Side-chain changes in a nanobody against UPF0102 protein EDD75_1061

The target was UPF0102 protein EDD75_1061, from the Terrabacteria group.

Target sequence: MPDARRRRGAEAEALAAAYLKRKGYQILARNYRCRYGEIDLIAIDQGTLVFVEVRAKSSLHFGTPQESVGYKKQQKLREVARYYLANEWRRGSPCRFDVVAVQFDRESGEMKDLEHIENAF

Starting nanobody, numbered sequentially along the chain: QVQLQESGGGLVQAGGSLRLSCVASGRTSSSDVYVWFRQAPGKERKFVAAIGSSLILYAESVKGRFTISRDNAKNTVHLQMNSLKPEDTAVYYCHSESLYSVDDYWGKGTQVTVSS

This is the structural model for those sequences.
Amino acid sequence: MPDARRRRGAEAEALAAAYLKRKGYQILARNYRCRYGEIDLIAIDQGTLVFVEVRAKSSLHFGTPQESVGYKKQQKLREVARYYLANEWRRGSPCRFDVVAVQFDRESGEMKDLEHIENAF
Amino acid sequence: QVQLQESGGGLVQAGGSLRLSCVASGRTSSSDVYVWFRQAPGKERKFVAAIGSSLILYAESVKGRFTISRDNAKNTVHLQMNSLKPEDTAVYYCHSESLYSVDDYWGKGTQVTVSS
Repeated sequence: MPDARRRRGAEAEALAAAYLKRKGYQILARNYRCRYGEIDLIAIDQGTLVFVEVRAKSSLHFGTPQESVGYKKQQKLREVARYYLANEWRRGSPCRFDVVAVQFDRESGEMKDLEHIENAF
Repeated sequence: QVQLQESGGGLVQAGGSLRLSCVASGRTSSSDVYVWFRQAPGKERKFVAAIGSSLILYAESVKGRFTISRDNAKNTVHLQMNSLKPEDTAVYYCHSESLYSVDDYWGKGTQVTVSS
């Protein structure tokens, strides 16, 4: 069994997926992996391919897109996205990178907040 | 495939209580995340509450009044709704989200009507 931190991360990703589906997105893949890394969620929103990083935090949320995902992580996500477009999607679509931030209360384990940041980088 | 069936809706006076149930059948997992959404006439579906094995979340508008719980042995999720208000009037939908696949499932909904 995965430990509590891994399970909490997986549940944050599932909740992010449910949230995006409520907004009309279709989830195409979860935890997509290739030799360049992985992307938490891949979705499509009215023809736009959306690559989503899900962040789980146990502290106060101060969210800006720059503070949510560092530059090196952004570049790694772009490499994985490029691979996905070339190998899995194989068609011309506009794309973007979103962040979904989920804040948990460290003691209770309850989720306190969810924020969806479109075009985060 | 997972099938979800909601029950427990109905007409209730403001200040009253209702308990919704969502029974999951088919290929279910105790690690799935279940979410209640609600949809008022002419409006978009809105998040109400979610439960997983280590996750519980409530919309701000229902905190302190609604309690989500699950009984994995019966594959059932409950939403206890207390101190109901007319603005809680909506069709309530049960939604199941897998941790490890893109598959998702929705119930047909159950009507809750809160009268003054």

All structures were computer models, and every effect on binding was predicted from them, not measured.

The first variant changed leucine 99 to valine in the binder's CDR3 loop, and in prediction it looked like a step backward. Leu99 had rested against target Ala10, whereas the valine variant could not be placed reliably on the target. Valine is shorter and may have covered that patch less well. The starting design remained the baseline.

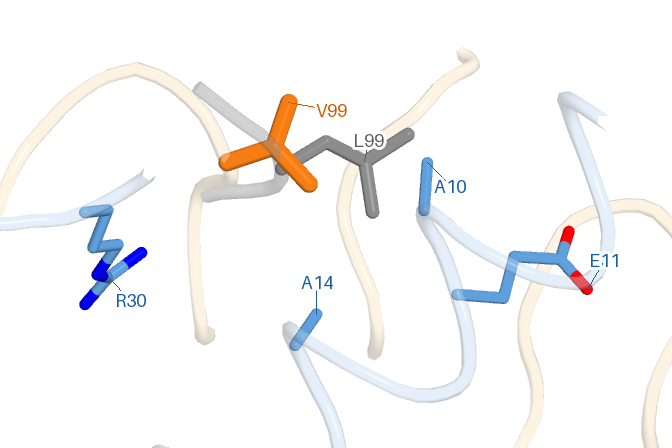
Leucine 99 to valine, with the old side chain in gray, the new one in orange and target Ala10, Glu11, Ala14 and Arg30 in blue. The close-ups each come from a single predicted structure, whose polar contacts are dashed; the text goes by what most predictions agree on, which may be fewer bonds.

When leucine 55 to valine was introduced into CDR2 of the baseline, predicted binding weakened. Leu55 had hydrogen-bonded through its backbone to target Glu11 and packed against Glu11 and Phe104. The variant's position was uncertain, but valine offers the same backbone groups, so the loss probably lay in side-chain reach or shape.

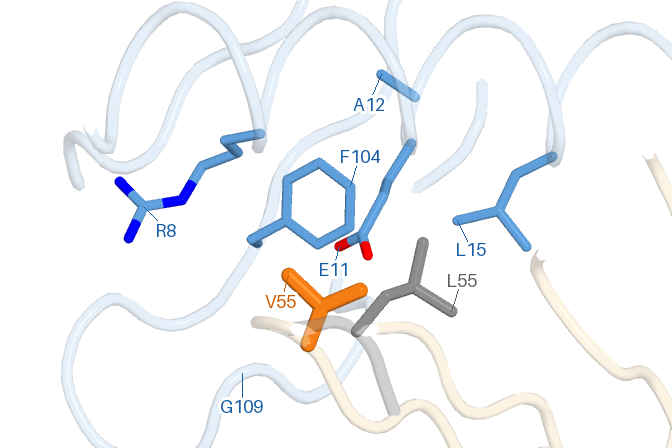
Leucine 55 to valine, near target Glu11, Leu15 and Phe104.

In the calculations, serine 98 to proline in CDR3 appeared to compromise binding. The backbone of Ser98 had formed a hydrogen bond with target Arg30. No dependable arrangement emerged with proline, whose ring restricts the backbone and may have bent the loop away from that bond.

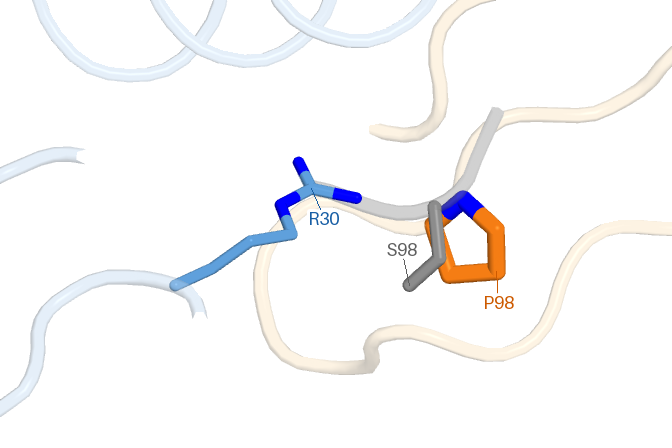
Serine 98 to proline, beside target Arg30.

Carrying both isoleucine 56 to leucine in CDR2 and leucine 99 to isoleucine in CDR3, the binder was predicted to hold the target more strongly than the baseline did. Position 56 exchanged a backbone-to-backbone hydrogen bond with target Met111 for packing against Glu110, while Ile99 touched target Glu11 as well as Ala10. Elsewhere, binder Asp32 gained a salt bridge to target Arg7, and binder Phe37 and Ser54 met target Ala18 and Arg8, respectively. Neither change could be credited alone, and both entered the baseline.

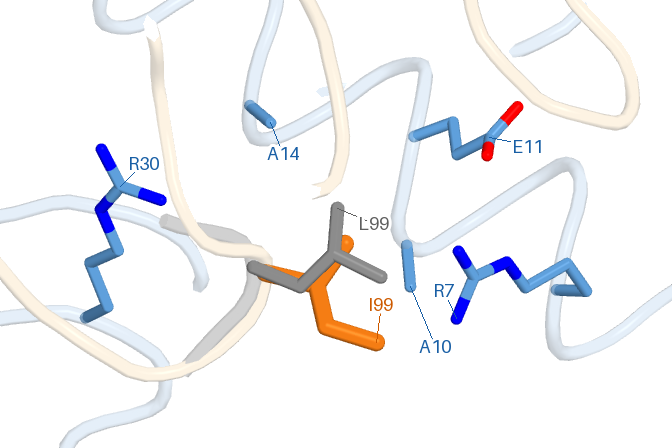
Leucine 99 to isoleucine, near target Arg7, Ala10, Glu11 and Arg30.

Were this binder to take on serine 53 to glycine in CDR2, the models indicated, the result would be a large loss of binding. Ser53 had hydrogen-bonded to target Arg7 and Glu11, with a backbone bond to Glu11 as well. Glycine removes the hydroxyl and loosens the chain, either of which might explain why the variant found no convincing fit.

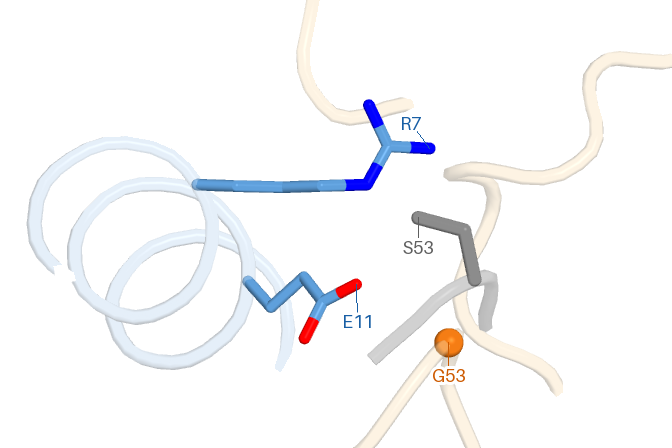
Serine 53 to glycine, beside target Arg7 and Glu11.

Judged against the baseline, valine 33 to arginine in CDR1 conferred greatly diminished binding in prediction. Val33 had lain against Glu11 and Ala14 on a target helix, and the variant yielded no trustworthy complex. Although arginine could in principle pair with that glutamate, it was probably too large for a site so close to the helix.

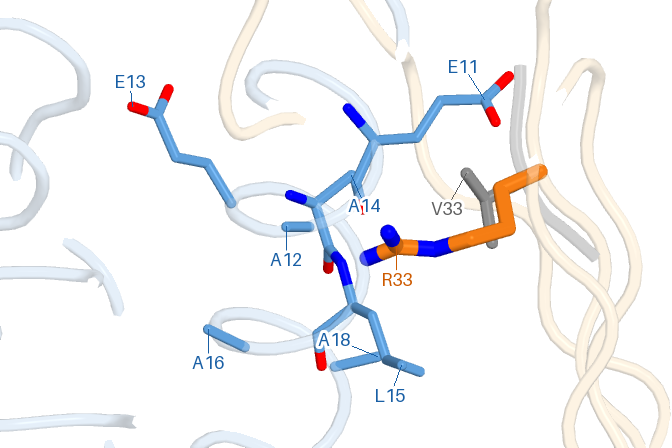
Valine 33 to arginine, superimposed on the baseline complex near target Glu11, Ala14, Leu15 and Ala18.

Serine 98 to proline was tried again, now on the updated baseline, and its computed binding looked like a long step backward. Ser98 had still been making its backbone hydrogen bond to target Arg30, and again the proline variant could not be placed with confidence. The repeated result suggested that this stretch of CDR3 tolerated the ring poorly.

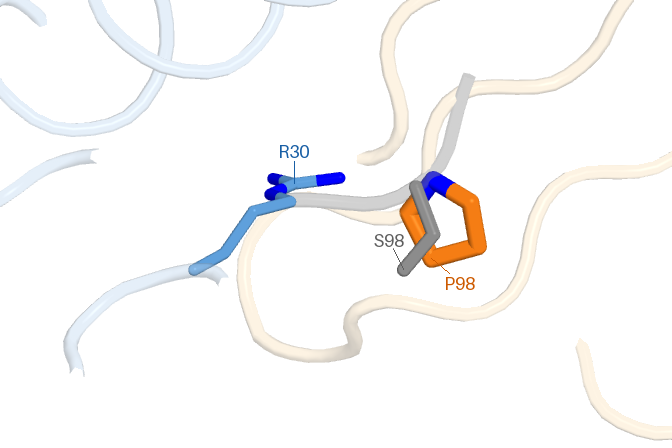
Serine 98 to proline in the updated baseline, beside target Arg30.

When serine 54 to lysine was introduced into CDR2, predicted binding fell sharply. Ser54 had touched target Arg8 and bonded through its backbone to Glu11. The lysine's contacts could not be established, but a positive charge so near target Arg7 and Arg8 was likely to be repelled.

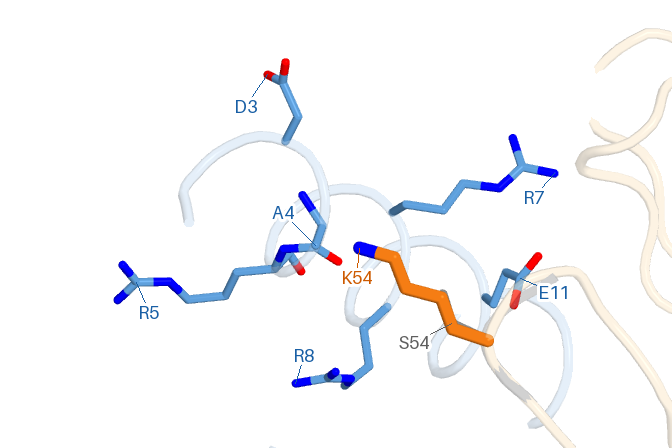
Serine 54 to lysine, superimposed on the baseline complex near target Ala4, Arg7, Arg8 and Glu11.

According to the models, glutamate 97 to aspartate in CDR3 appeared to compromise binding severely. Glu97 had formed salt bridges with target Lys21 and Arg30 while packing against Ala18 and Lys21. The variant had no well-defined binding geometry. Because aspartate keeps the charge but is one methylene shorter, the result suggested that reach mattered here.

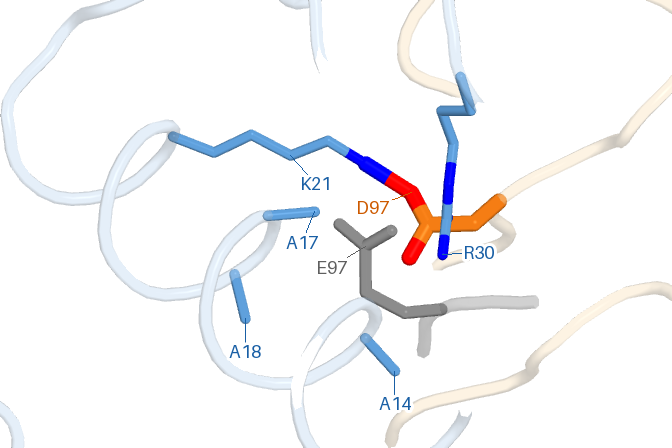
Glutamate 97 to aspartate, near target Ala18, Lys21 and Arg30.

With serine 54 changed to glutamate, the binder formed a stronger predicted interaction than the baseline. Glu54 kept the backbone bond to target Glu11, extended its packing from Arg8 to Ala4 and Arg7, and formed a salt bridge with Arg8. Taken with the lysine result, this suggested that the basic end of the helix welcomed a longer side chain if its charge was complementary. Glu54 was carried forward.

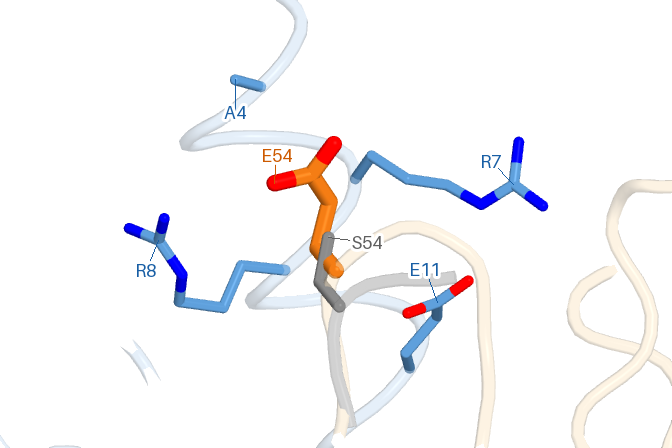
Serine 54 to glutamate, near target Ala4, Arg7, Arg8 and Glu11.

For a binder taking on glutamate 97 to leucine, the expected result was a loss of binding. Leu97 packed against target Ala14, Leu15 and Ala18 but could not replace the salt bridges to Lys21 and Arg30. The binder also shifted: its Leu57 reached target Phe104, but its Val33 left Ala14, its Leu55 left Met111, and its Arg45 lost a backbone hydrogen bond to Arg22. Position 97 thus seemed to need both charge and length, and glutamate stayed.

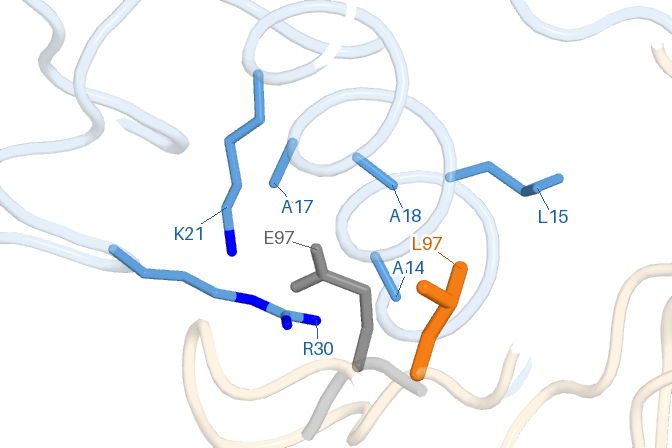
Glutamate 97 to leucine, near target Ala14, Leu15, Ala18, Lys21 and Arg30.

Compared with the baseline, leucine 57 to phenylalanine in CDR2 conferred much better predicted binding. Leu57 had touched target Met111 and Lys112, and the aromatic ring kept these while adding Leu15, Asp113 and Leu114. Binder Val35, Phe47 and Ala50 also closed around target Leu15, although the salt bridge from binder Glu54 to target Arg8 disappeared. The larger ring probably filled a partly hydrophobic space between the target's helix and strand. This variant became the baseline.

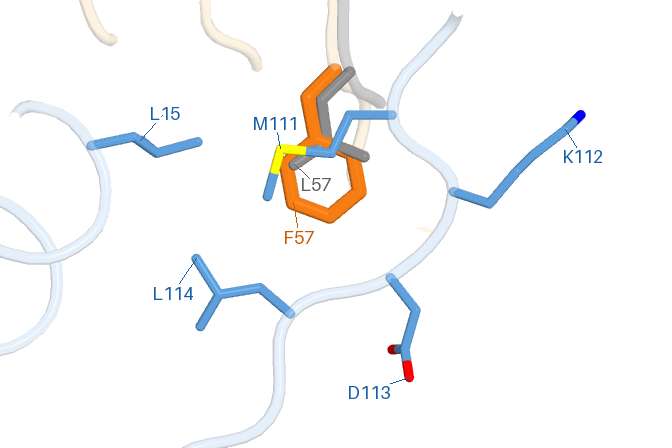
Leucine 57 to phenylalanine, near target Leu15 and Met111 through Leu114.

The next variant combined serine 53 to histidine with isoleucine 99 to tryptophan, and in prediction it looked like a major setback. Ser53 had made a backbone bond to target Glu11, while Ile99 had made one to Arg30 and packed against Arg7, Ala10 and Glu11. No credible complex was obtained. Either ring could have crowded the helix, but their effects could not be separated.

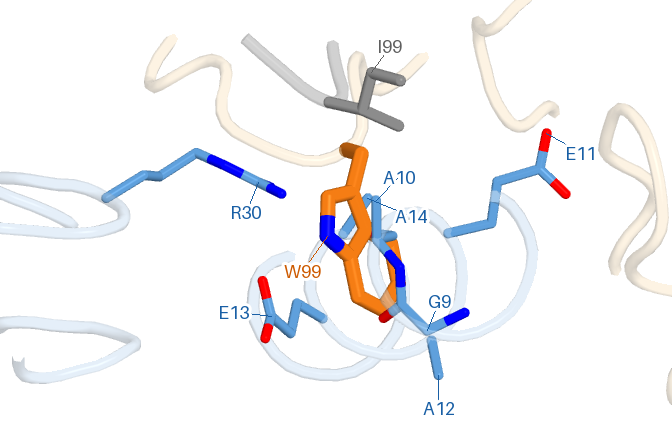
Isoleucine 99 to tryptophan, superimposed on the baseline complex near target Ala10, Glu11, Ala14 and Arg30.

When isoleucine 99 to valine was introduced, modelled binding was greatly weakened. Val99 still touched target Ala10 and Glu11 but lost Arg7 and the backbone bond to Arg30. Binder Asp32 lost its salt bridge to target Arg7, and binder Val35 and Ala50 withdrew from Leu15. A hydrogen bond from binder Ser53 to target Glu11 and the restored salt bridge from Glu54 to target Arg8 did not compensate. Valine had now fallen short of both leucine and isoleucine, suggesting that it was too small here.

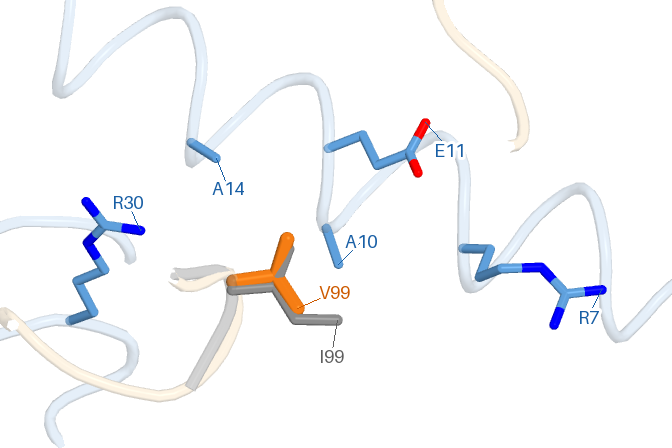
Isoleucine 99 to valine, near target Arg7, Ala10, Glu11 and Arg30.

In the calculations, aspartate 104 to glycine in CDR3 appeared to boost binding. Asp104 had packed against target Lys21 and formed a salt bridge with it, whereas glycine only grazed it. Binder His95 and Trp106 gained contact with target Ala18 and Arg22, respectively. Meanwhile, the binder lost the Asp32 salt bridge to target Arg7, the Glu97 contact with Ala18, and a backbone bond that Leu56 had been making to Met111. These exchanges did not clearly explain the gain, though glycine may have let its neighbours settle closer. The change was kept.

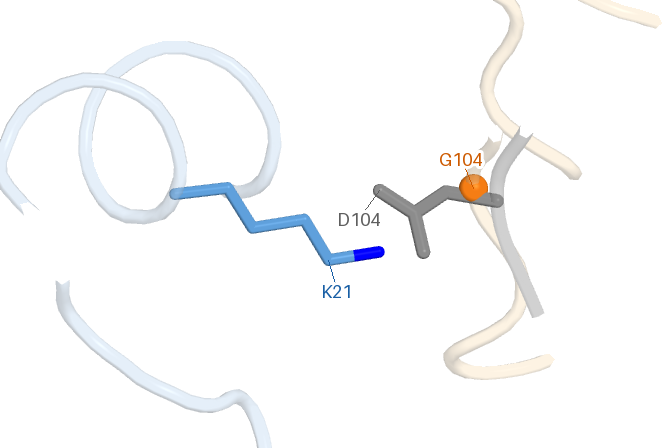
Aspartate 104 to glycine, beside target Lys21.

Carrying valine 102 to isoleucine in CDR3, the binder roughly matched the baseline in predicted binding. Ile102 preserved the backbone bond to target Lys21 and the packing against Ile27 and Ala29, and it also reached Leu28. The added contact brought no evident benefit, so valine was retained.

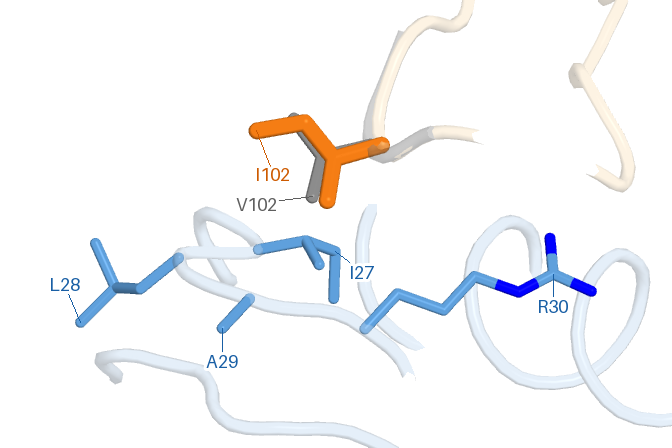
Valine 102 to isoleucine, near target Ile27, Leu28, Ala29 and Arg30.

The best design therefore combined serine 54 to glutamate, isoleucine 56 to leucine, leucine 57 to phenylalanine, leucine 99 to isoleucine and aspartate 104 to glycine. Its interface was modelled with confidence, and it was predicted to bind far better than the starting nanobody.

Final sequence: QVQLQESGGGLVQAGGSLRLSCVASGRTSSSDVYVWFRQAPGKERKFVAAIGSELLFYAESVKGRFTISRDNAKNTVHLQMNSLKPEDTAVYYCHSESIYSVDGYWGKGTQVTVSS

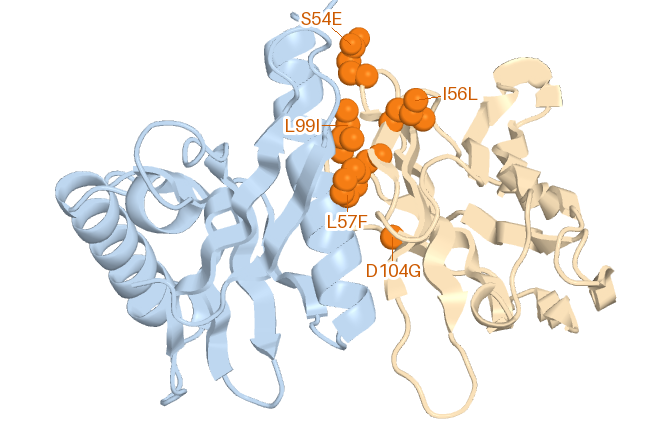
The whole final complex, with the target in pale blue, the binder in pale orange and the side chains that differ from the start as orange spheres.

Overall, the predictions favored a binder that fitted closely along the target helix from Ala4 to Arg22 and reached the neighbouring strands. In CDR2, they favored an aromatic ring at position 57, between target Leu15 and residues 111 to 114, and glutamate at 54, beside target Arg7 and Arg8, although its salt bridge did not persist. Serine at 53 and leucine at 55 were best retained, with the backbone of this segment holding target Glu11. In CDR1, compact Val33 suited the surface at target Ala14.

In CDR3, the predictions favored a full-length glutamate at 97 for target Lys21, a backbone at 98 free to bond with target Arg30, and a medium-sized aliphatic residue at 99. Position 102 accepted valine or isoleucine, and glycine outperformed aspartate at 104 despite giving up a salt bridge. The models disfavored arginine at 33, glycine at 53, lysine at 54, valine at 55 or 99, aspartate or leucine at 97, proline at 98, and bulky rings placed together at 53 and 99.